The target was osmotically inducible protein C from Streptomyces.

Target sequence: MPSSERSPQSAHPPRDLYSAEARSLHGTGRVDVSGRAGLPVGAPRELGGTGQGYDPEQLYAAALATCLHQAVVIAATETGVDPADSEVTARVHLGDGGAQRYTFAATAEVSLPSAGDRRERVIEHALRICPLAEHLDPPPA

Starting minibinder sequence: GQTFEYEANGKTFTLTVRKYKEGETLTVLIDAVITGDPEDSPEEREINYALAHQFIVAAILESARQ

Modelled complex:
């Protein structure tokens, strides 16, 4: 993590279950992911970029959608629900709240047509599995 | 919500992370407030944006470890 008084103090796990690496090199317009052919990347035009390639918001939305969808498949399977037609849609919004303030919001919606009455149970279970969903707050007023 | 602070570029980035469910929608909301020298050049604003992005990722990951 770049400059942070708290990040270097975090304990590392004694062993990794799985790890992946992404490498971005200035000027290439690409990010390499675990030795695979690189993804084209770049800033959106709204933020001064060329608009070519995937921007960080798109990559985050993709990661959130994939991660939550994997949790949905696990939760559905454990509950006896067929996940075959399931879908997760993620959206990321970056807001400029004025000078020296930014708002980042990410949302994900789950479609699970085969769940019937079990849909909420499956989704609630998936949210417990997905690391990005831990420590839920009450919704804002 | 959980609050995390990061320092970079002579500024403090205070990030508040909230995660909540409304019906079938999961929401992660992060409010980043930057304090310190109030006037930025265009180049400094671009750097602060990139840093806020990185601290957003750090805060999300740190909130998951709590």
């Amino acid at each position: 993590m770049p400059s942070s008084e708290r990040s270097p103090q975090s304990a590392h796990p004694p062993r990794d279950l799985y790890s992946a690496e992404a490498r971005s090199l200035h000027g290439t317009g690409r990010v390499d992911v675990s030795g695979r052919a690189g993804l084209p990347v770049g800033a959106p035009r709204e933020l001064g970029g060329t608009g070519q390639g995937y921007d960080p918001e798109q990559l985050y939305a993709a990661a959130l959608a994939t991660c939550l969808h994997q949790a949905v498949v696990i939760a559905a399977t454990e509950t006896g629900v067929d996940p075959a037609d399931s879908e997760v849609t993620a959206r990321v919004h970056l807001g400029d709240g004025g000078a020296q303030r930014y708002t980042f919001a990410a949302t994900a919606e789950v479609s699970l047509p085969s769940a019937g009455d079990r849909r909420e149970r499956v989704i609630e279970h998936a949210l417990r599995i997905c690391p990005l969903a831990e420590h839920l707050d009450p919704p804002p007023a | 919500g959980q609050t995390f602070e990061y320092e970079a570029n002579g500024k403090t980035f205070t990030l508040t992370v909230r995660k909540y469910k409304e019906g079938e929608t999961l929401t992660v909301l992060i409010d980043a407030v930057i304090t310190g020298d109030p006037e930025d050049s265009p180049e400094e604003r671009e750097i602060n944006y990139a840093l806020a992005h990185q601290f957003i990722v750090a805060a999300i990951l740190e909130s998951a470890r709590q």

Every structure and binding outcome described here was computed rather than measured.

Trial 1 made Y6F and K19R in the binder's first and second strands. The starting design, as the current lead, had no reliable placement on the target, so none of its residues had assignable contacts. Introducing the pair was predicted to weaken binding. Both changes were conservative, removing a hydroxyl and exchanging one positive group for another, and the variant's equally uncertain placement left the loss unexplained.

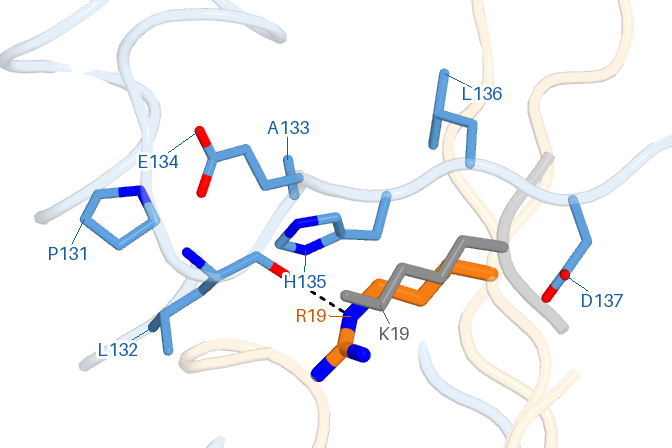
Binder mutation K19R, with the old side chain in gray, the new one in orange and target residues Pro131 to Asp137 in blue. These views use one predicted model apiece and draw its polar contacts as dashes; the discussion ignores those that don't recur across predictions.

Trial 2 combined K19E in the second strand with L29A in the third. Relative to the current lead, this variant reduced predicted binding. It reversed a charge and trimmed a hydrophobic side chain, but with no dependable model of the complex, neither change could be blamed.

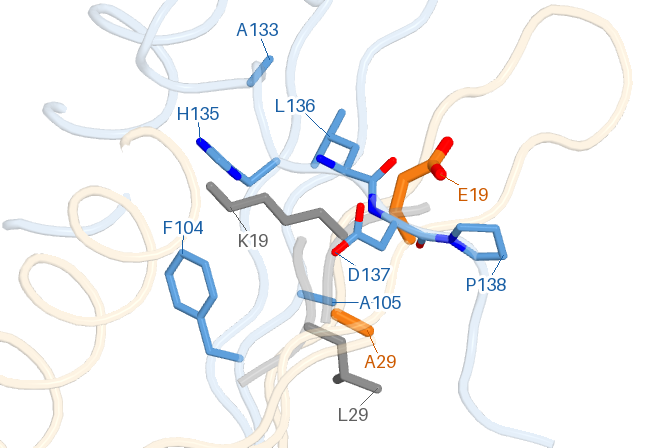
Binder mutations K19E and L29A, with target residues including Phe104, Ala105, Leu136 and Asp137.

Trial 3 paired Y20E in the second strand with E24D in the following loop. The predicted outcome was a loss of affinity. Contacts stayed unresolved, although giving up an aromatic ring or shortening an acidic side chain could each have mattered.

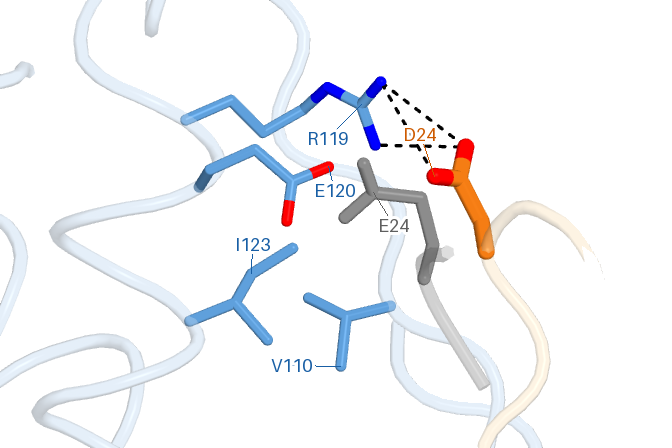
Binder mutation E24D, with target Val110, Arg119, Glu120 and Ile123.

Trial 4 made V17H and L26N in the second and third strands. Engineered into the current lead, the mutations loosened modelled binding. No trustworthy pose emerged. Both replaced aliphatic side chains with more polar ones, which may have cost hydrophobic packing.

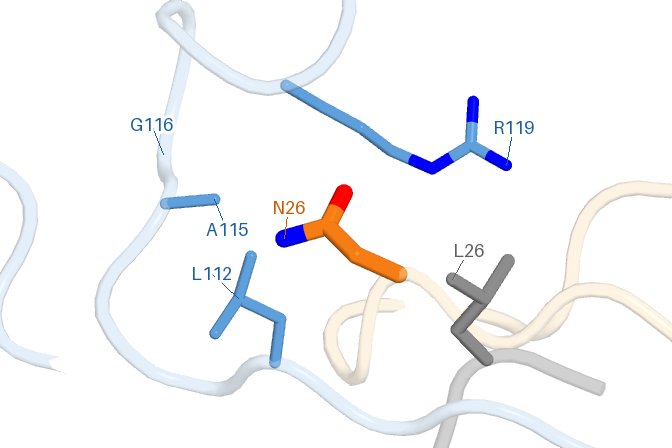
Binder mutation L26N, with the old binder laid onto the new pose and target Leu112, Ala115, Gly116 and Arg119 drawn.

Trial 5 changed neighbors in the second strand with V17R and R18Y. The computed effect on binding was about neutral, and the pair was not kept. It shifted a positive charge by one position and added a ring, without settling where the binder sat.

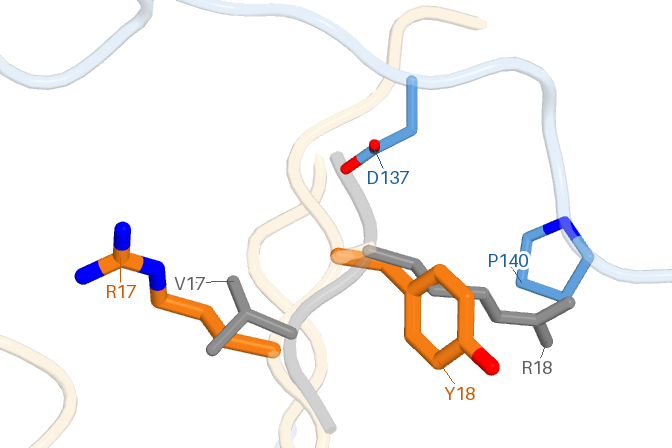
Binder mutations V17R and R18Y, with target Asp137 and Pro140.

Trial 6 evaluated F4P in the first strand with D31A in the third, and the prediction for binding was unfavorable. No contacts could be assigned. Proline lacks the backbone NH used in strand pairing and may have disturbed the binder's sheet, but the loss of the aspartate could also have contributed.

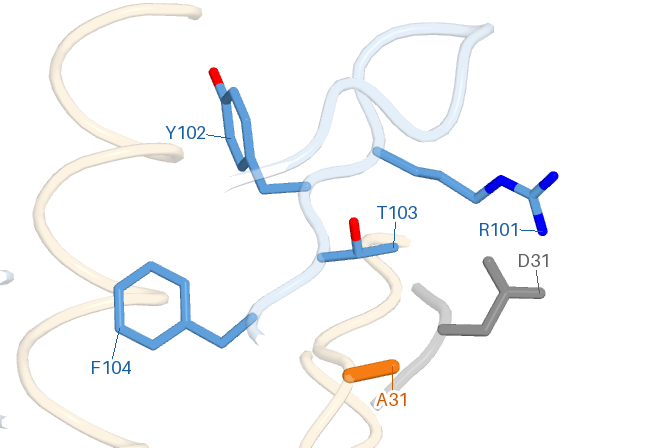
Binder mutation D31A, with target Arg101, Tyr102, Thr103 and Phe104.

Trial 7 placed L26E in the third strand and F55T in the helix. With these introduced, binding was expected to weaken. The placement remained uncertain, though removing large hydrophobic side chains could have harmed either the fold or an interface.

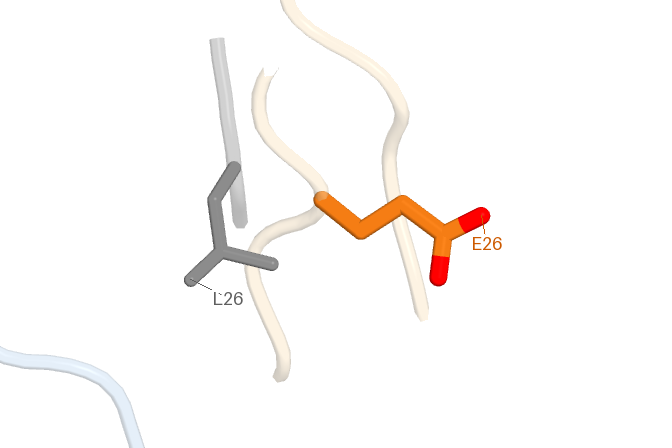
Binder mutation L26E, with the old binder laid onto the new pose and no target residue near enough to draw.

Trial 8 made E62Y and S63L near the end of the helix. The variant lowered computed binding relative to the current lead. The added hydrophobic bulk produced no convincing pose, and the cause of the decline was unclear.

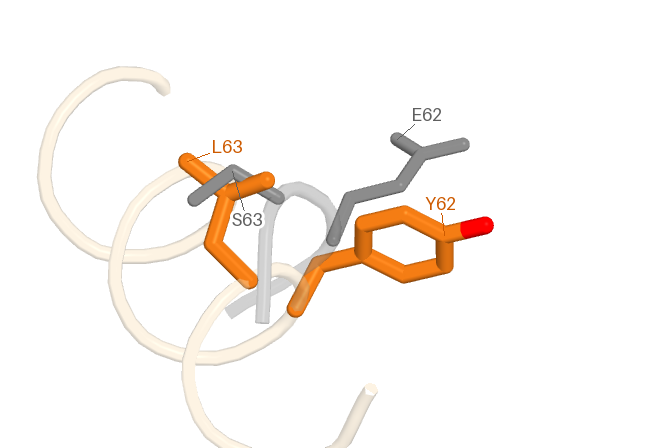
Binder mutations E62Y and S63L, with the old binder overlaid on the new pose and no target residue within drawing range.

Trial 9 joined E7Y in the first strand to G36K in the loop before the helix. For this pair, the prediction was lower affinity. Contacts were again undefined. Glycine allows backbone angles that lysine disfavors, so loop strain was one possibility.

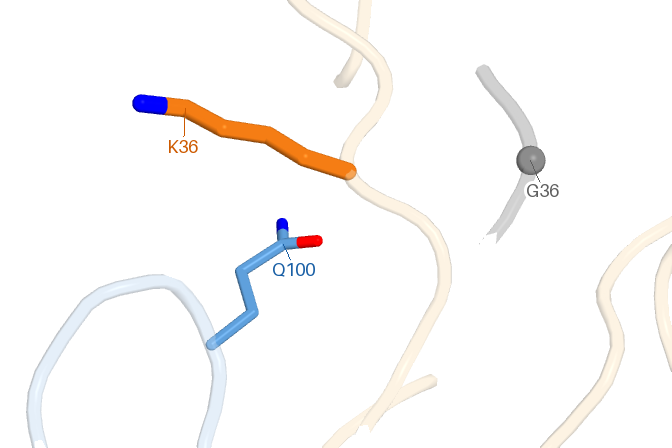
Binder mutation G36K, with the old binder laid onto the new pose and target Gln100 drawn.

Trial 10 made E7R and L29I in the first and third strands. Built into the current lead, they roughly preserved predicted binding and were not carried forward. Isoleucine kept position 29 hydrophobic, but the still uncertain pose revealed little about why the charge reversal was tolerated.

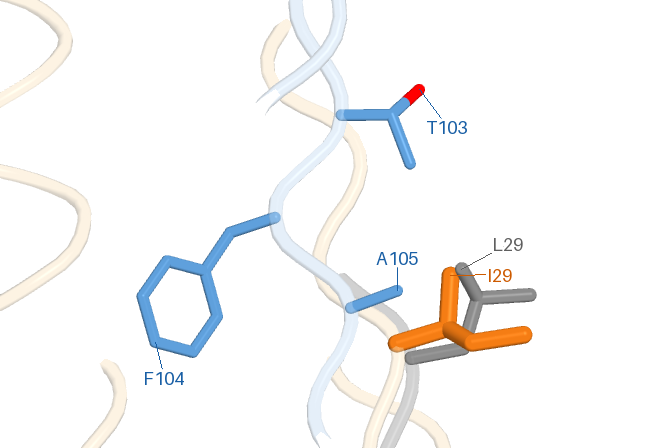
Binder mutation L29I, with target Thr103, Phe104 and Ala105.

Trial 11 altered the second strand with R18D and Y20H. The modelled effect on binding was detrimental. The pair reversed a charge and substituted a smaller, more polar ring, with no reliable contacts to show which mattered.

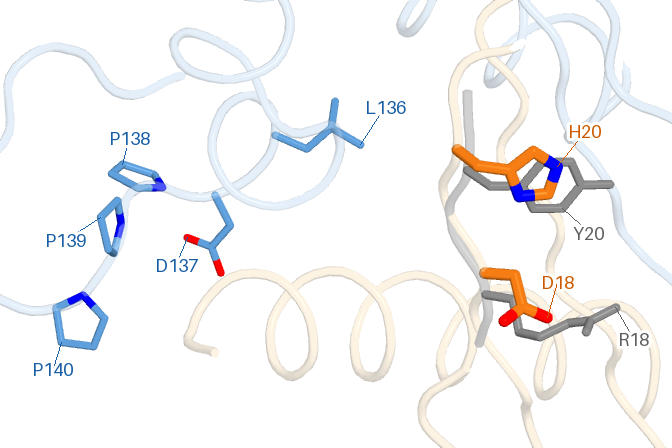
Binder mutations R18D and Y20H, with target residues Leu136 to Pro140.

Trial 12 tested Y20I in the second strand with I56R in the helix, and the computed verdict on binding was unfavorable. The complex stayed poorly defined. Every replacement of binder Tyr20 had accompanied a decline, hinting that its ring was useful, although each came with another mutation.

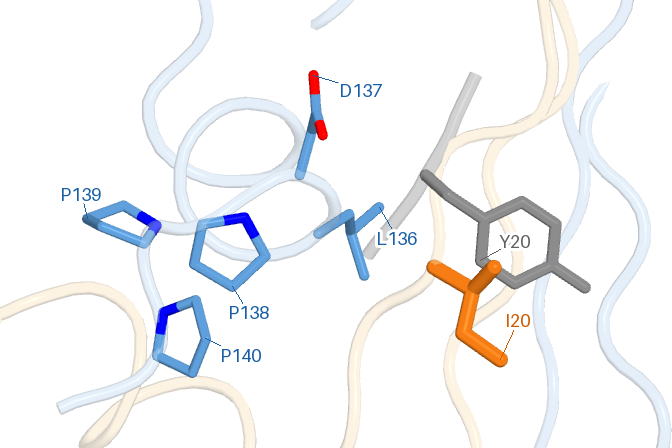
Binder mutation Y20I, with target residues Leu136 to Pro140.

Trial 13 made K21R and E22D in the second strand of the starting design, where Lys21 and Glu22 had no assignable partners. Introducing them was predicted to improve binding, and the variant became the current lead. The binder now took a well-defined position. Its Arg21 formed a salt bridge with target Glu120 and lay against Ile123 and Leu127 on the same target helix, while its Asp22 made no lasting contact. Arginine's longer reach and broad charged group probably suited this patch, where an acid adjoined hydrophobic side chains, but the two mutations were not tested separately.

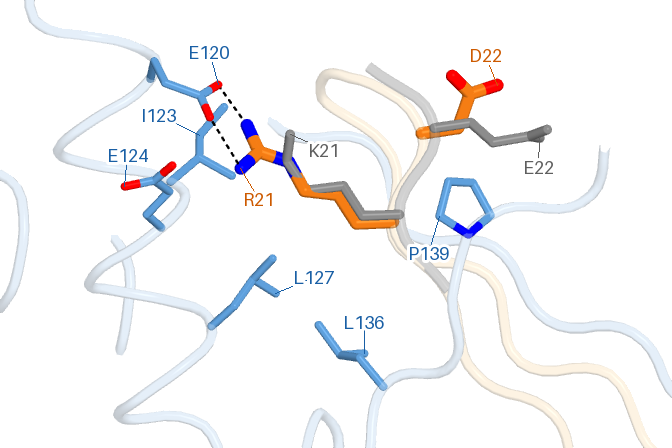
Binder mutations K21R and E22D, with target residues including Glu120, Ile123, Leu127 and Pro139.

Trial 14 combined L26V in the third strand with A64K at the end of the helix. Binder Leu26 had shared a backbone hydrogen bond with target Ala108 and rested on Leu127 and Ala133, while binder Ala64 had only grazed target Pro131 and Glu134. Relative to the current lead, the variant greatly reduced predicted binding. The defined pose was lost. The shorter, beta-branched valine may have failed to reach the hydrophobic patch, or lysine may have crowded the target loop.

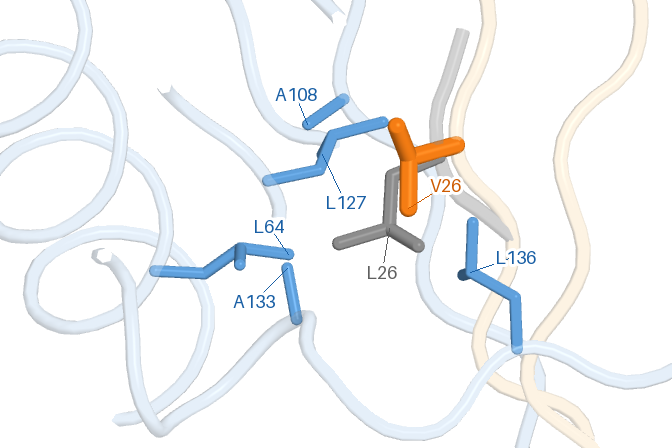
Binder mutation L26V, with target Leu64, Ala108, Leu127, Ala133 and Leu136.

Trial 15 made L26K and H53I, replacing the same leucine and a helix histidine that had hydrogen-bonded to target Glu57. The predicted outcome was a large loss of affinity. Again the binder could no longer be placed reliably. Lysine would have brought a charge to the nonpolar surface of target Leu127 and Ala133, and isoleucine's side chain could not hydrogen-bond, so either might have been responsible.

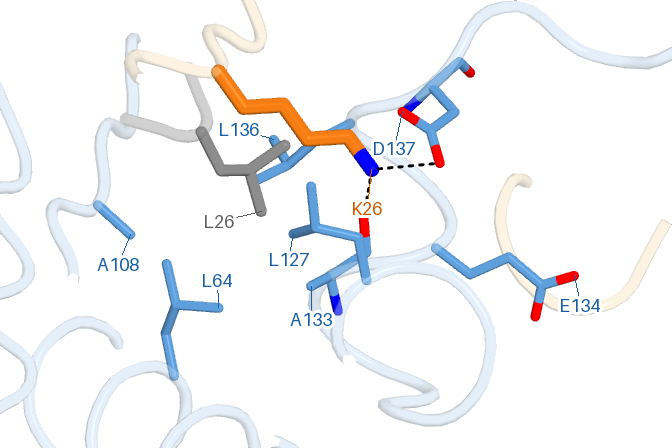
Binder mutation L26K, with target residues including Leu64, Leu127, Ala133 and Leu136.

Trial 16 made Y49L and A58E in the helix. Binder Tyr49 had leaned on target Leu47, Leu94 and Tyr102, whereas Ala58 had no consistent target partner. Engineered into the current lead, the mutations tightened modelled binding, and both were kept. Leu49 still met target Leu47 and Tyr102 but no longer Leu94, and Glu58 formed no stable contact. The contacts did not explain the gain, though leucine's greater preference for helices might have helped.

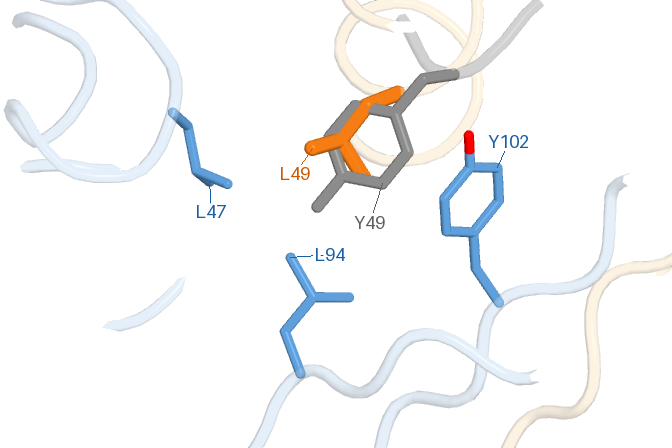
Binder mutation Y49L, with target Leu47, Leu94 and Tyr102.

Trial 17 paired D22E, restoring the starting glutamate, with D40P in the loop before the helix. Neither aspartate had touched the target consistently. The predicted effect on binding was favorable, and this variant became the current lead. Binder Glu22 now lay against target Pro139, and binder Pro40 against target Gln100. Binder Asp37 gained a backbone hydrogen bond to Gln100 as Ile34 lost one, and binder Thr25 lost its contact with target Thr107. Proline may have stiffened the loop in a useful shape, and glutamate's extra methylene may have added reach. The reversion also suggested that Asp22 had not been essential to the gain in trial 13.

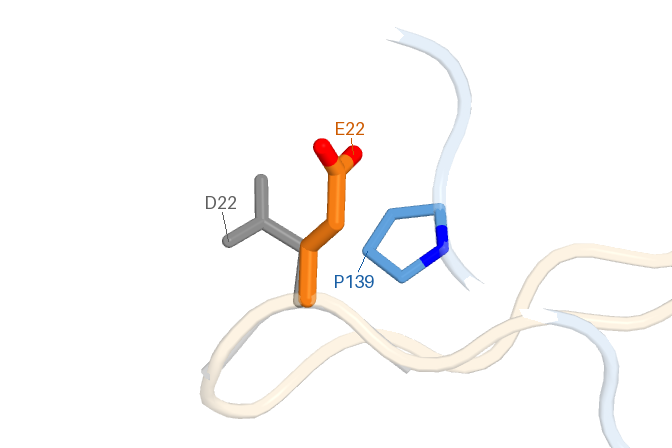
Binder mutation D22E, with target Pro139.

Trial 18 made L26F in the third strand and A52L in the helix. Binder Leu26 had contacted target Leu127 and Ala133, and Ala52 had only brushed target Tyr102. The pair was evaluated for its effect on binding, the prediction was favorable, and both were retained. Phe26 kept leucine's contacts, including the backbone bond to target Ala108, and also reached Leu64 and Leu136. Leu52 settled against target Tyr102. Both larger side chains probably filled hydrophobic space better, although their shares could not be separated. Elsewhere, binder Lys19 and Ile60 lost their packing against target Leu136 and Phe104, respectively, and binder Asp31 lost its salt bridge to target Arg101.

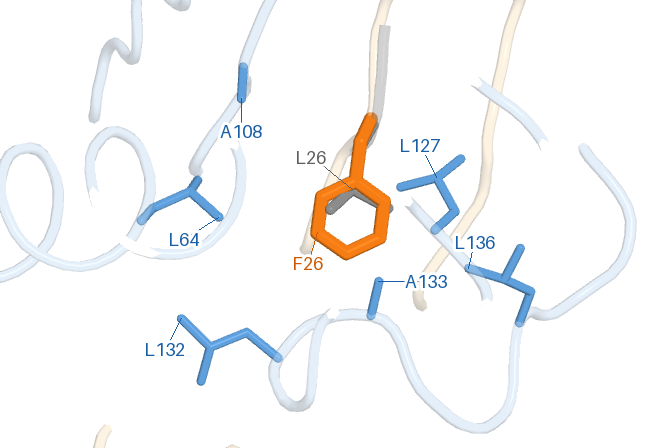
Binder mutation L26F, with target Leu64, Ala108, Leu127, Leu132, Ala133 and Leu136.

The trial 18 variant was the best overall, with a confidently modelled interface and predicted binding that ranked far above the start. It carried K21R, L26F, D40P, Y49L, A52L and A58E.

Final sequence: GQTFEYEANGKTFTLTVRKYREGETFTVLIDAVITGDPEPSPEEREINLALLHQFIVEAILESARQ

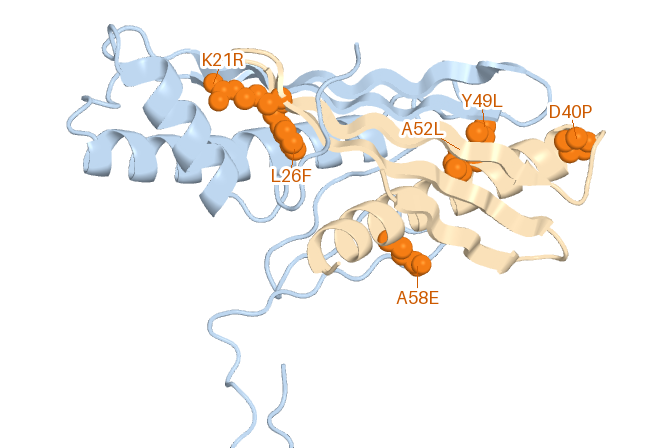
The whole final complex, with the target in pale blue, the binder in pale orange and side chains that differ from the start as orange spheres.

The predictions favored a binder that extended the target's sheet. Binder Glu24, Phe26, Val28, Ile30, Ala32 and Ile34 paired backbone to backbone with target Val110, Ala108, Ala106, Phe104, Tyr102 and Gln100, respectively. At one end of this stretch, the preferred design had a large hydrophobic side chain at position 26, with phenylalanine covering target Leu64, Leu127, Ala133 and Leu136. Complementary charges lay beside it: arginine at 21 for target Glu120 and glutamate at 24 for target Arg119. An aromatic ring at 20 met target Pro139 and Pro140.

Along the binder's helix, the models favored aliphatic side chains against the target's aromatic ones, with leucines at 49 and 52 on Tyr102, isoleucine at 56 on Phe104 and isoleucine at 60 on Tyr60. Binder His53 and Arg45 supplied polar partners for target Glu57 and Asp96, and binder Pro40 rested on target Gln100.

With the caution that all mutations came in pairs, the predictions argued against a smaller, polar or charged residue at binder position 26, against replacing Tyr20, and against proline within a strand. Lysine at 64 and the loss of the hydrogen-bonding side chain at 53 were also suspect, since each accompanied a large fall in predicted binding.